The binder, a nanobody, covers a patch of helices, strands and adjoining loops on a bacterial protein containing a pyruvate/ketoisovalerate oxidoreductase catalytic domain. Every structure and outcome here is computed, and no binding has been measured.

Target sequence: MGTTNVLFAGVGGQGIILASKILTKCAFVSGYRVKESELHGMAQRGGSVTSHVRFGEEIYSPLIQRGKADFLIALEELEGLRYAYYLKPHGKVILNRKKVKPSFMNPSCAPYPDDVATQLTSMDFDVDTVNAFEIANDLGNPKMENITVMGVLSRYLPFIISVWERVIKESVPAKTIDINLTAFRKGRDCAGGKG

Starting nanobody: QVQLQESGGGSVQAGGSLRLSCVASGSNFSILQTDWYRQAPGKQRELVAGITDNGITDYGDFVKGRFTISRDNAKNTVYLQMDSLKPEDTAVYYCAALILLSSGRVRKYWGHGTQVTVSS

In silico complex, binder last:
């Protein structure tokens, strides 16, 4: 049994910490060893956030080496491009169609990229796209964006759905459990999508 | 056109220090990430250190706290401070940058490399 490396990338306020904790708990209750590390930039500009989650039978370090990520979970499109080089060849990207323009960007020289999914595909990565903001907003709470993306991821990992749902119930405020489970299930329905 | 130019290489005795610089020049781009790689003769190129435009850093395992990457955005310059140098650090050191072009494309650019030689 090898190590599975999952890198979360996005900006502050997108719930990356909760998403990575849910994954960590799912791996732990499923019998894996797991390590997690959260990284923030020193500069508050741009608001970039990453979380590294590694699980398997033997985990020696919480940090994923360049070129070794199995999954890149990009909650924001530019952050998906920024961290694409962490992926192993033909690695899997779950790309949320969300653009949050960094406060520190040289806009007169380089606009916010469009066509991010196509660029990632041209780098030979396996790309799923999801508009998790739209899904979460249609459910009445755009804060469910992270859980929606976790639903997509859950179709590719070796944990049964009842484990995911139990951990979600234990990890979110009680009055939000039903909407979070709905968002998760909607996300599962999007796996393999290009939308 | 984006160009990367390394400087600061040279020869030093074991235990010594060097500071490498990587300057990006050109117009109509944004730098997302800058890395230092090294390649010794007969060896594969390996990551030494990297830094994002918002300050997230990472290091190759062999660094073990001896090197520090930093940046000066006003000068479009990234530095690699190398302390406690060992003969096994002898290599050509390359700057690489992940660049967002005005077209919206993201591409990786490489410098030409600077030689670092550490004598015992």
């Amino acid at each position: 049994m090898g190590t599975t490396n999952v890198l979360f990338a996005g900006v502050g306020g997108q719930g990356i910490i909760l998403a990575s904790k849910i994954l960590t708990k799912c791996a732990f209750v499923s019998g894996y060893r797991v390590k997690e590390s959260e990284l923030h930039g020193m500069a508050q500009r741009g608001g970039s956030v990453t979380s590294h989650v590694r699980f398997g039978e033997e985990i020696y370090s919480p940090l994923i080496q360049r070129g070794k990520a199995d999954f890149l979970i990009a909650l924001e499109e530019l952050e998906g491009l920024r961290y694409a080089y962490y992926l192993k060849p033909h690695g899997k990207v779950i790309l949320n169609r969300k653009k949050v323009k960094p406060s520190f960007m040289n806009p007169s020289c380089a606009p916010y990229p469009d066509d991010v999914a196509t660029q990632l595909t041209s780098m030979d990565f396996d790309v799923d796209t999801v508009n998790a903001f739209e899904i979460a907003n249609d459910l009445g709470n755009p804060k469910m964006e992270n859980i929606t993306v976790m639903g997509v991821l859950s179709r590719y990992l070796p944990f049964i759905i009842s484990v995911w749902e139990r951990v979600i119930k234990e990890s979110v405020p009680a009055k939000t459990i039903d909407i979070n489970l709905t968002a998760f299930r909607k996300g599962r329905d999007c796996a393999g999508g290009k939308g | 056109q984006v160009q990367l130019q390394e400087s600061g290489g040279g020869s030093v005795q074991a235990g010594g220090s060097l500071r490498l610089s990587c300057v990006a020049s050109g117009s109509n781009f944004s730098i997302l990430q800058t890395d230092w790689y090294r390649q010794a003769p007969g060896k594969q190129r390996e990551l030494v250190a990297g830094i994002t435009d918002n300050g997230i850093t990472d290091y190759g395992d062999f660094v073990k706290g001896r090197f520090t990457i930093s940046r000066d955005n006003a000068k479009n310059t990234v530095y690699l401070q190398m302390d406690s140098l060992k003969p096994e650090d002898t290599a050509v050191y390359y700057c690489a940058a992940l660049i967002l072009l005005s077209s919206g494309r993201v591409r990786k650019y490489w410098g030409h490399g600077t030689q670092v030689t550490v004598s015992s």

Residues are numbered sequentially along each chain, not by an antibody convention. Each trial makes one mutation in the best design so far.

## Trial 1: L100R

Should L100R be adopted in CDR3, the target is predicted to be held far more weakly. The leucine packs against the target's A110 and P113, whereas the arginine variant cannot be placed reliably on the target. A long, charged side chain probably suits this nonpolar spot badly.

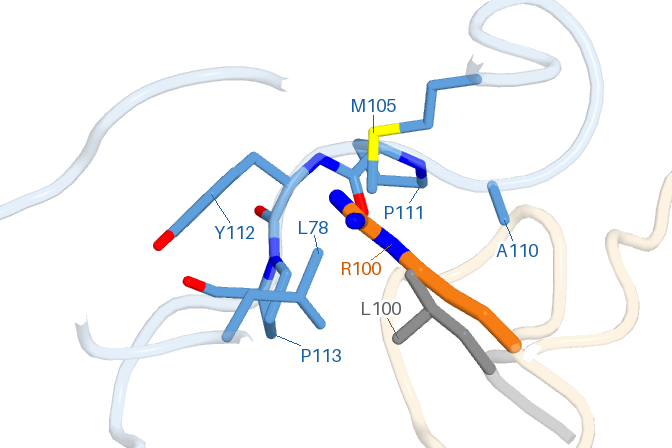
L100R, laid onto the earlier design's pose near A110 and P113, with the old side chain gray, the new one orange and target residues blue. Each close-up shows one of several predicted models, with close polar atoms joined by dashes; the discussion ignores those that don't recur across predictions.

## Trial 2: N28Y

For N28Y, in CDR1, the prediction is a large loss of affinity. The asparagine grazes the target's S108 and C109, and the tyrosine finds no stable contact. Elsewhere, binder F29 gains packing on target A110 and binder D53 on target F104, while binder L100 loses A110. The bulky ring may be disturbing the neighboring loops.

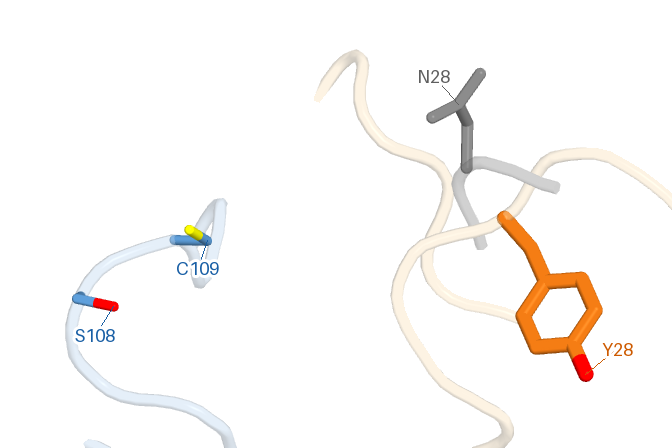
N28Y beside target S108 and C109.

## Trial 3: N54L

Relative to the best design so far, N54L in CDR2 makes a poorer predicted binder. A backbone-to-backbone hydrogen bond with target M42 gives way to packing on target S48, which apparently does not repay the loss.

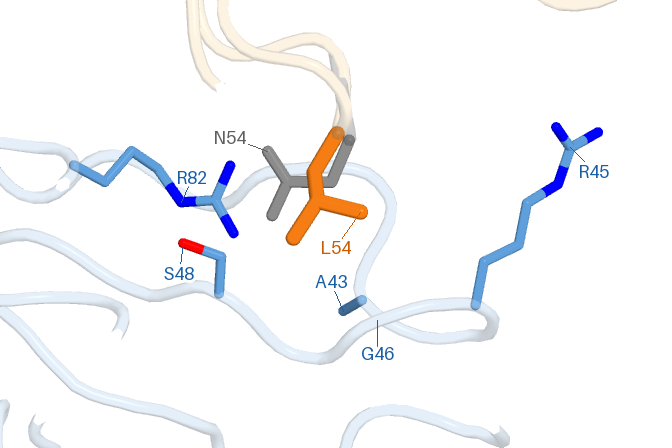
N54L near target G46, S48 and R82.

## Trial 4: L32W

Carrying L32W in CDR1, the binder is expected to attach far less firmly. The leucine packs on helical target residue L78 and makes a backbone hydrogen bond to R82. Tryptophan yields no dependable model of the complex, perhaps because it is too large to sit against this helix.

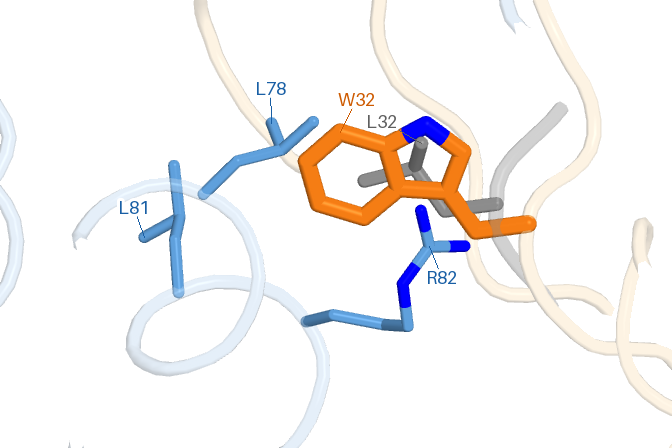
L32W beside target L78, L81 and R82.

## Trial 5: S30I

The predicted effect of S30I, in CDR1, on binding is positive. The serine only brushes the target's N106 and A110, but isoleucine packs on M105 and A110. Covering these nonpolar side chains with another is the likely benefit. S30I is carried forward.

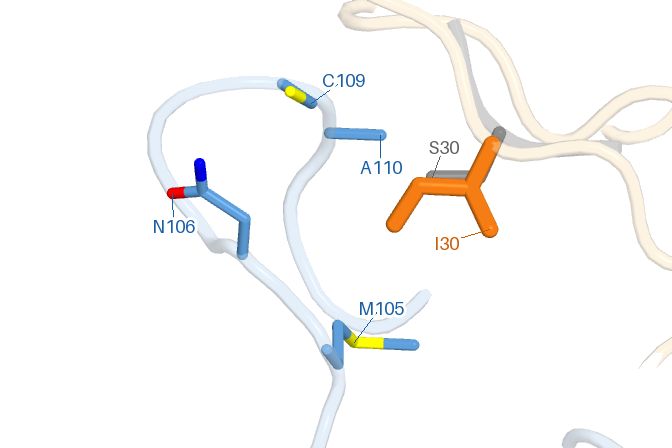
S30I near target M105, N106 and A110.

## Trial 6: N54W

With N54W added, the target should be held more tightly, by prediction. The asparagine has its backbone bond to target M42, and both packs on S48 and hydrogen-bonds to its backbone. Tryptophan gives up these bonds but spreads across the target's G47, S48, P102 and F104. A close approach of like charges, binder K108 and target R66, also disappears.

Leucine loses the M42 bond too, so the difference may be that the broad indole reaches the proline and phenylalanine. N54W is kept.

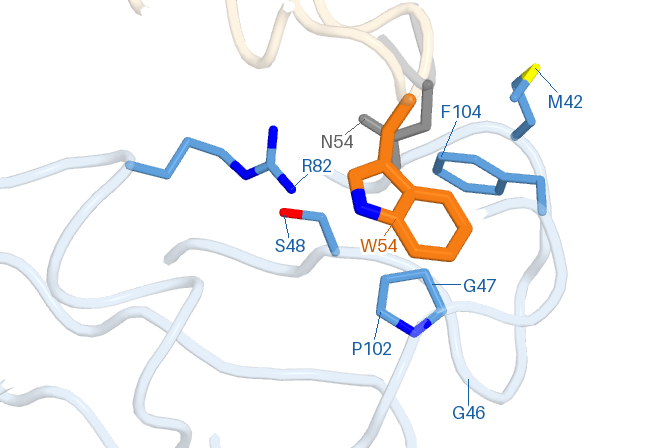
N54W among target G47, S48, P102 and F104.

## Trial 7: L100W

L100W comes with a large predicted loss of affinity. Beyond the leucine's A110 and P113, tryptophan packs on target L78, P102, M105, P111 and Y112 and hydrogen-bonds to the P111 backbone. Binder T52 also gains target Y83.

However, binder F29 loses its backbone hydrogen bond with target C109, I30 its packing on C109, and D53 its packing on target F104. The ring seems to win its contacts by displacing its neighbors.

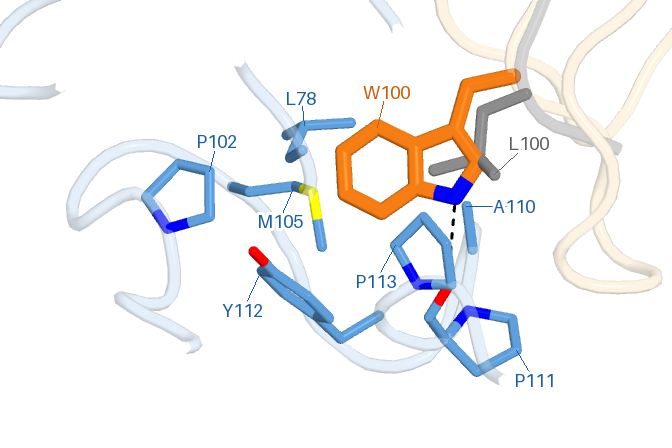
L100W among target L78, M105, A110, P111 and P113.

## Trial 8: G104N

Against the best design so far, G104N in CDR3 gives a much poorer predicted binder. The backbone hydrogen bond to target Q119 survives, and the asparagine adds packing on P113 and a hydrogen bond to D114. These contacts do not explain the drop. The loop may need a backbone shape that comes easily only to glycine.

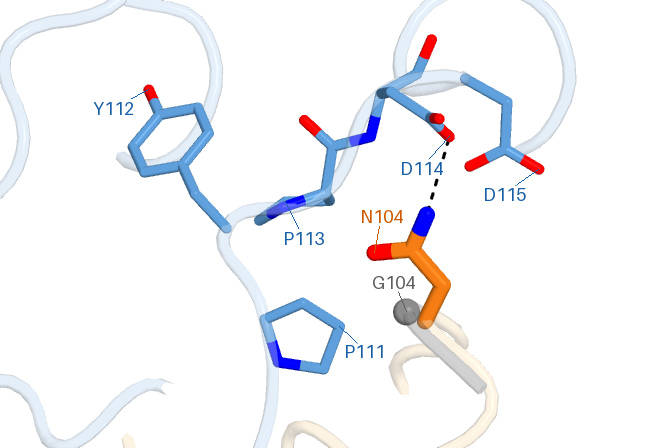
G104N near target P113 and D114.

## Trial 9: R105H

Carrying R105H in CDR3, the binder is predicted to attach about as firmly. Both side chains pack on target Q119, so the arginine's charge appears dispensable. The mutation is not kept.

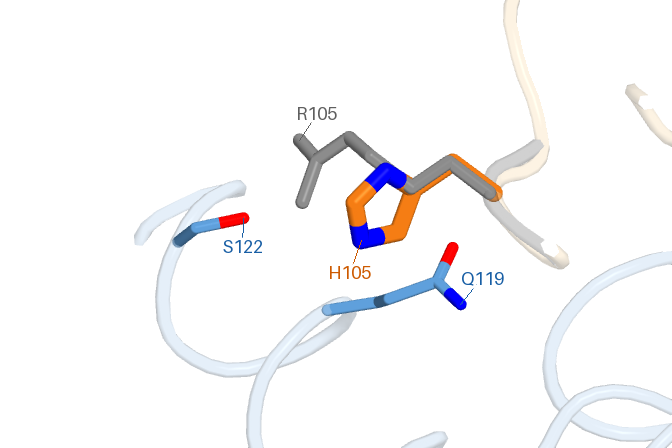
R105H beside target Q119 and S122.

## Trial 10: N28S

The computed effect of N28S on binding is roughly neutral. Like asparagine, serine only skims the target's S108 and C109, leaving little to gain or lose. N28 stays.

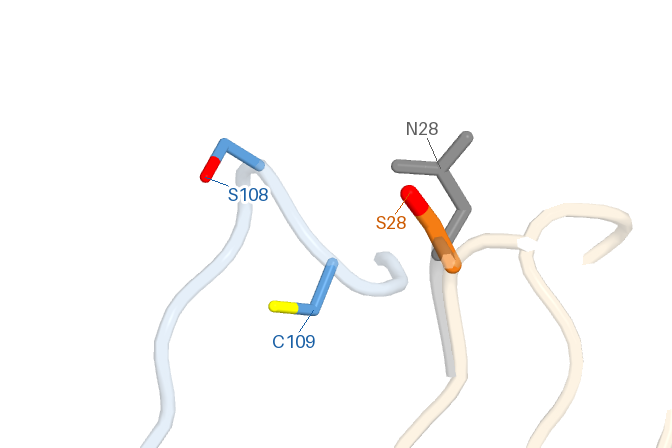
N28S beside target S108 and C109.

## Trial 11: S102L

Should S102L be adopted in CDR3, the target is expected to be held about equally tightly. Leucine adds target S108 to the serine's faint contacts with C109, A110 and P111, while binder I56 loses its packing on target L39. A hydrophobic side chain seems to offer little without close packing, and S102 stays.

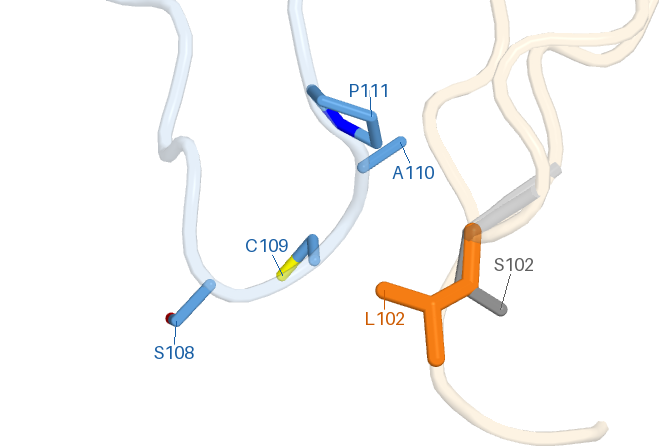
S102L near target S108, C109, A110 and P111.

## Trial 12: L98V

For L98V, in CDR3, the prediction is a gain of affinity. Leucine packs on the target's R82 and Y85, and valine keeps only Y85, while binder T52 gains packing on target Y83. The shorter side chain may let the binder settle better against the helix, although the T52 contact also appears with L100W and is no guarantee in itself. L98V is carried forward.

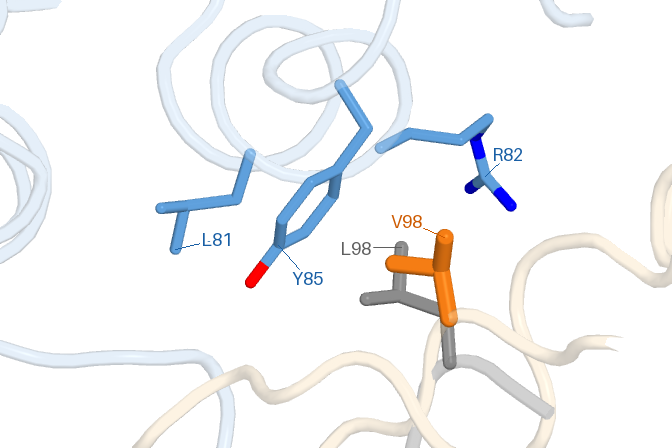
L98V beside target L81, R82 and Y85.

## Trial 13: R105H

Relative to the best design so far, now with V98, R105H makes an essentially equivalent predicted binder. Histidine again takes over the arginine's packing on target Q119, and again is not kept.

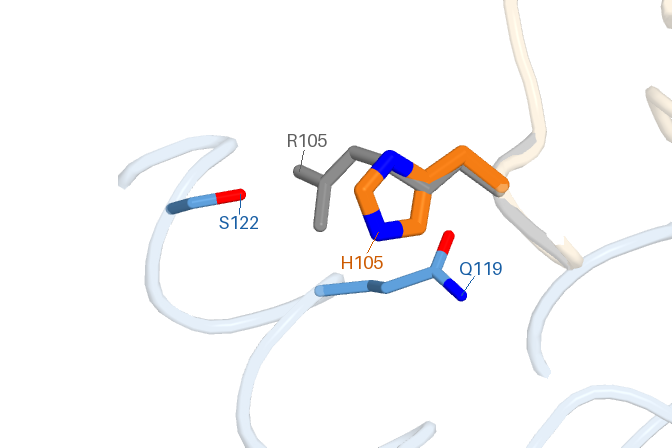
R105H near target Q119 and S122.

## Trial 14: R105G

Carrying R105G, the binder is modelled as attaching with much the same firmness. Packing on target Q119 dwindles to a glancing touch, which suggests that this side chain contributes little. R105 stays.

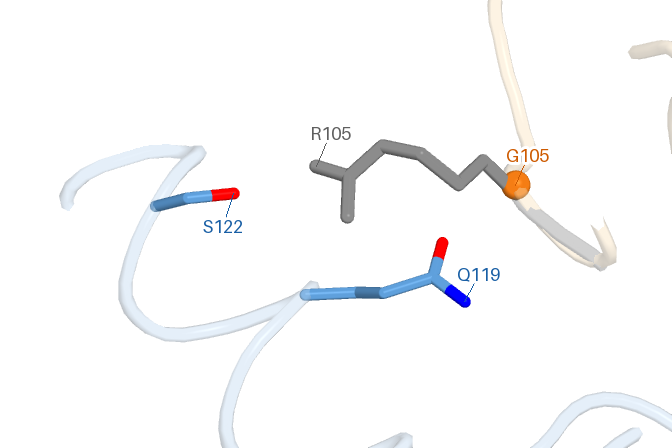
R105G beside target Q119 and S122.

## Trial 15: L32E

The predicted effect of L32E on binding is strongly negative. The leucine here packs on target L78 and R82, with its backbone bond to R82, and the glutamate variant has no trustworthy placement. Despite the nearby arginine, burying a carboxylate against L78 is probably costly. Taken with L32W, this suggests that both size and nonpolar character matter.

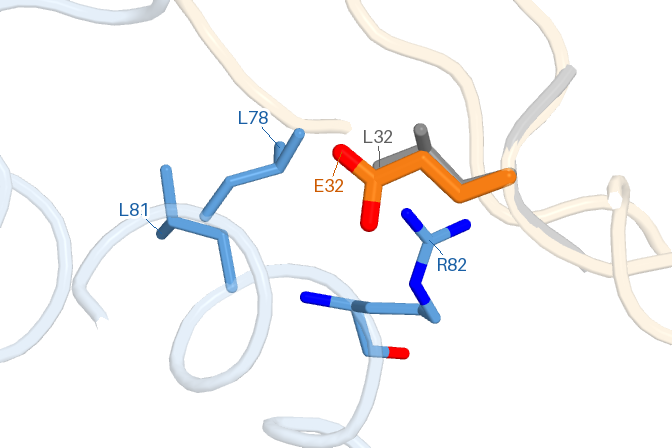
L32E, laid onto the earlier design's pose, near target L78, L81 and R82.

## Trial 16: D58E

With D58E in CDR2, the target is predicted to be held about as tightly. Glutamate keeps the salt bridge with target R66, adds packing on L39 and Y86, and hydrogen-bonds to Y86, as binder Q33 now does too. The shared negative charge may be what counts, since the extras bring no clear gain. D58 stays.

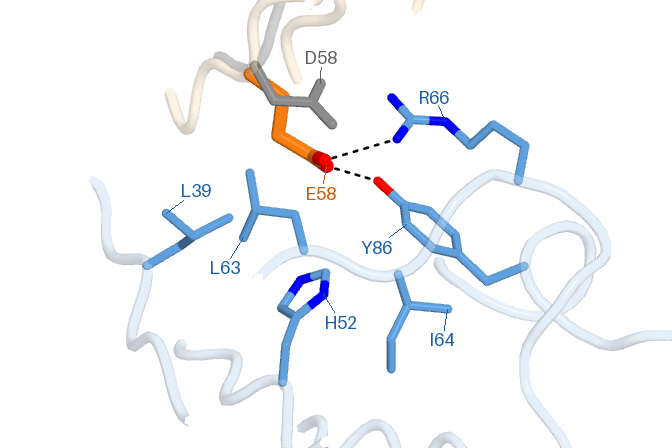
D58E among target L39, R66 and Y86.

## Trial 17: L100Q

For L100Q, a loss of affinity is predicted. Glutamine keeps target A110 and hydrogen-bonds to the P111 backbone, but loses the leucine's packing on P113. The penalty is milder than with arginine or tryptophan, consistent with a site that prefers a medium-sized nonpolar group.

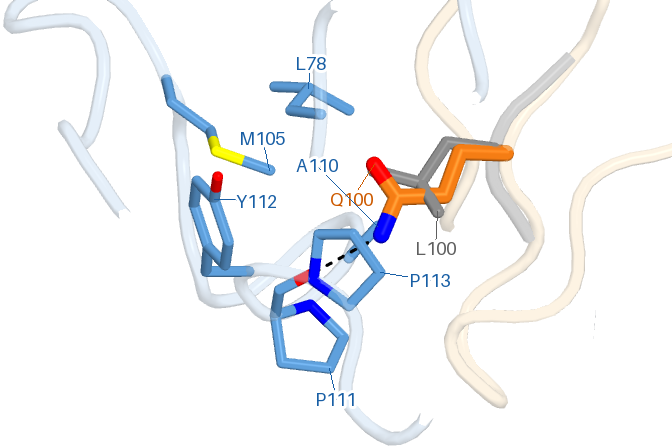
L100Q near target A110, P111 and P113.

## Trial 18: N28T

Compared with the best design so far, N28T gives a roughly equivalent predicted binder. Threonine packs on target C109, where asparagine only grazes S108 and C109. Small polar residues seem interchangeable here, and N28 stays.

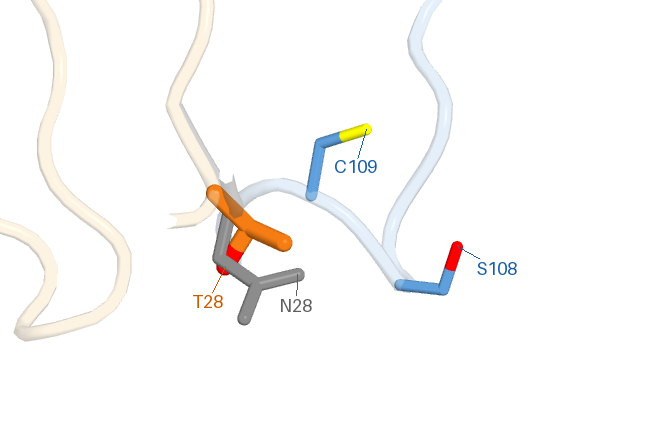
N28T beside target S108 and C109.

## The final design

The best design overall carries S30I, N54W and L98V. It is predicted to bind far better than the starting nanobody, with a confidently modelled interface.

Final sequence: QVQLQESGGGSVQAGGSLRLSCVASGSNFIILQTDWYRQAPGKQRELVAGITDWGITDYGDFVKGRFTISRDNAKNTVYLQMDSLKPEDTAVYYCAAVILLSSGRVRKYWGHGTQVTVSS

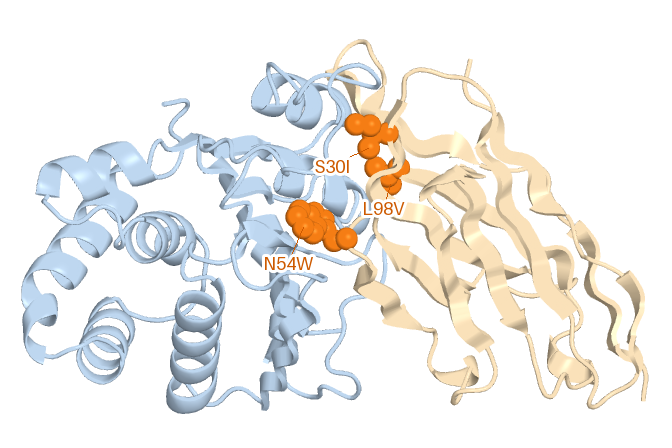
The final complex, with the target pale blue, the binder pale orange and the side chains that differ from the start as orange spheres.

The predictions favor nonpolar side chains sized to their sites. On the binder, that means isoleucine at 30 against target M105 and A110, a broad aromatic at 54 reaching P102 and F104, and a compact valine at 98 on Y85. Leucine is the best residue tried at 32, against target L78 and R82, and at 100, against A110 and P113.

Around this packing, binder D35 and D58 pair with target R66, and D53 with R82, while the backbones of binder G104 and V106 hydrogen-bond to target Q119. Of those acidic positions only 58 is tested, and it accepts either acid. Binder positions 102 and 105 tolerate the changes tried, and 28 accepts small polar residues.

The predictions argue against charge or extra bulk at 32 and 100, glutamine at 100, tyrosine at 28, leucine at 54 and asparagine in place of G104. Added contacts alone are a poor guide, especially when neighboring residues lose theirs.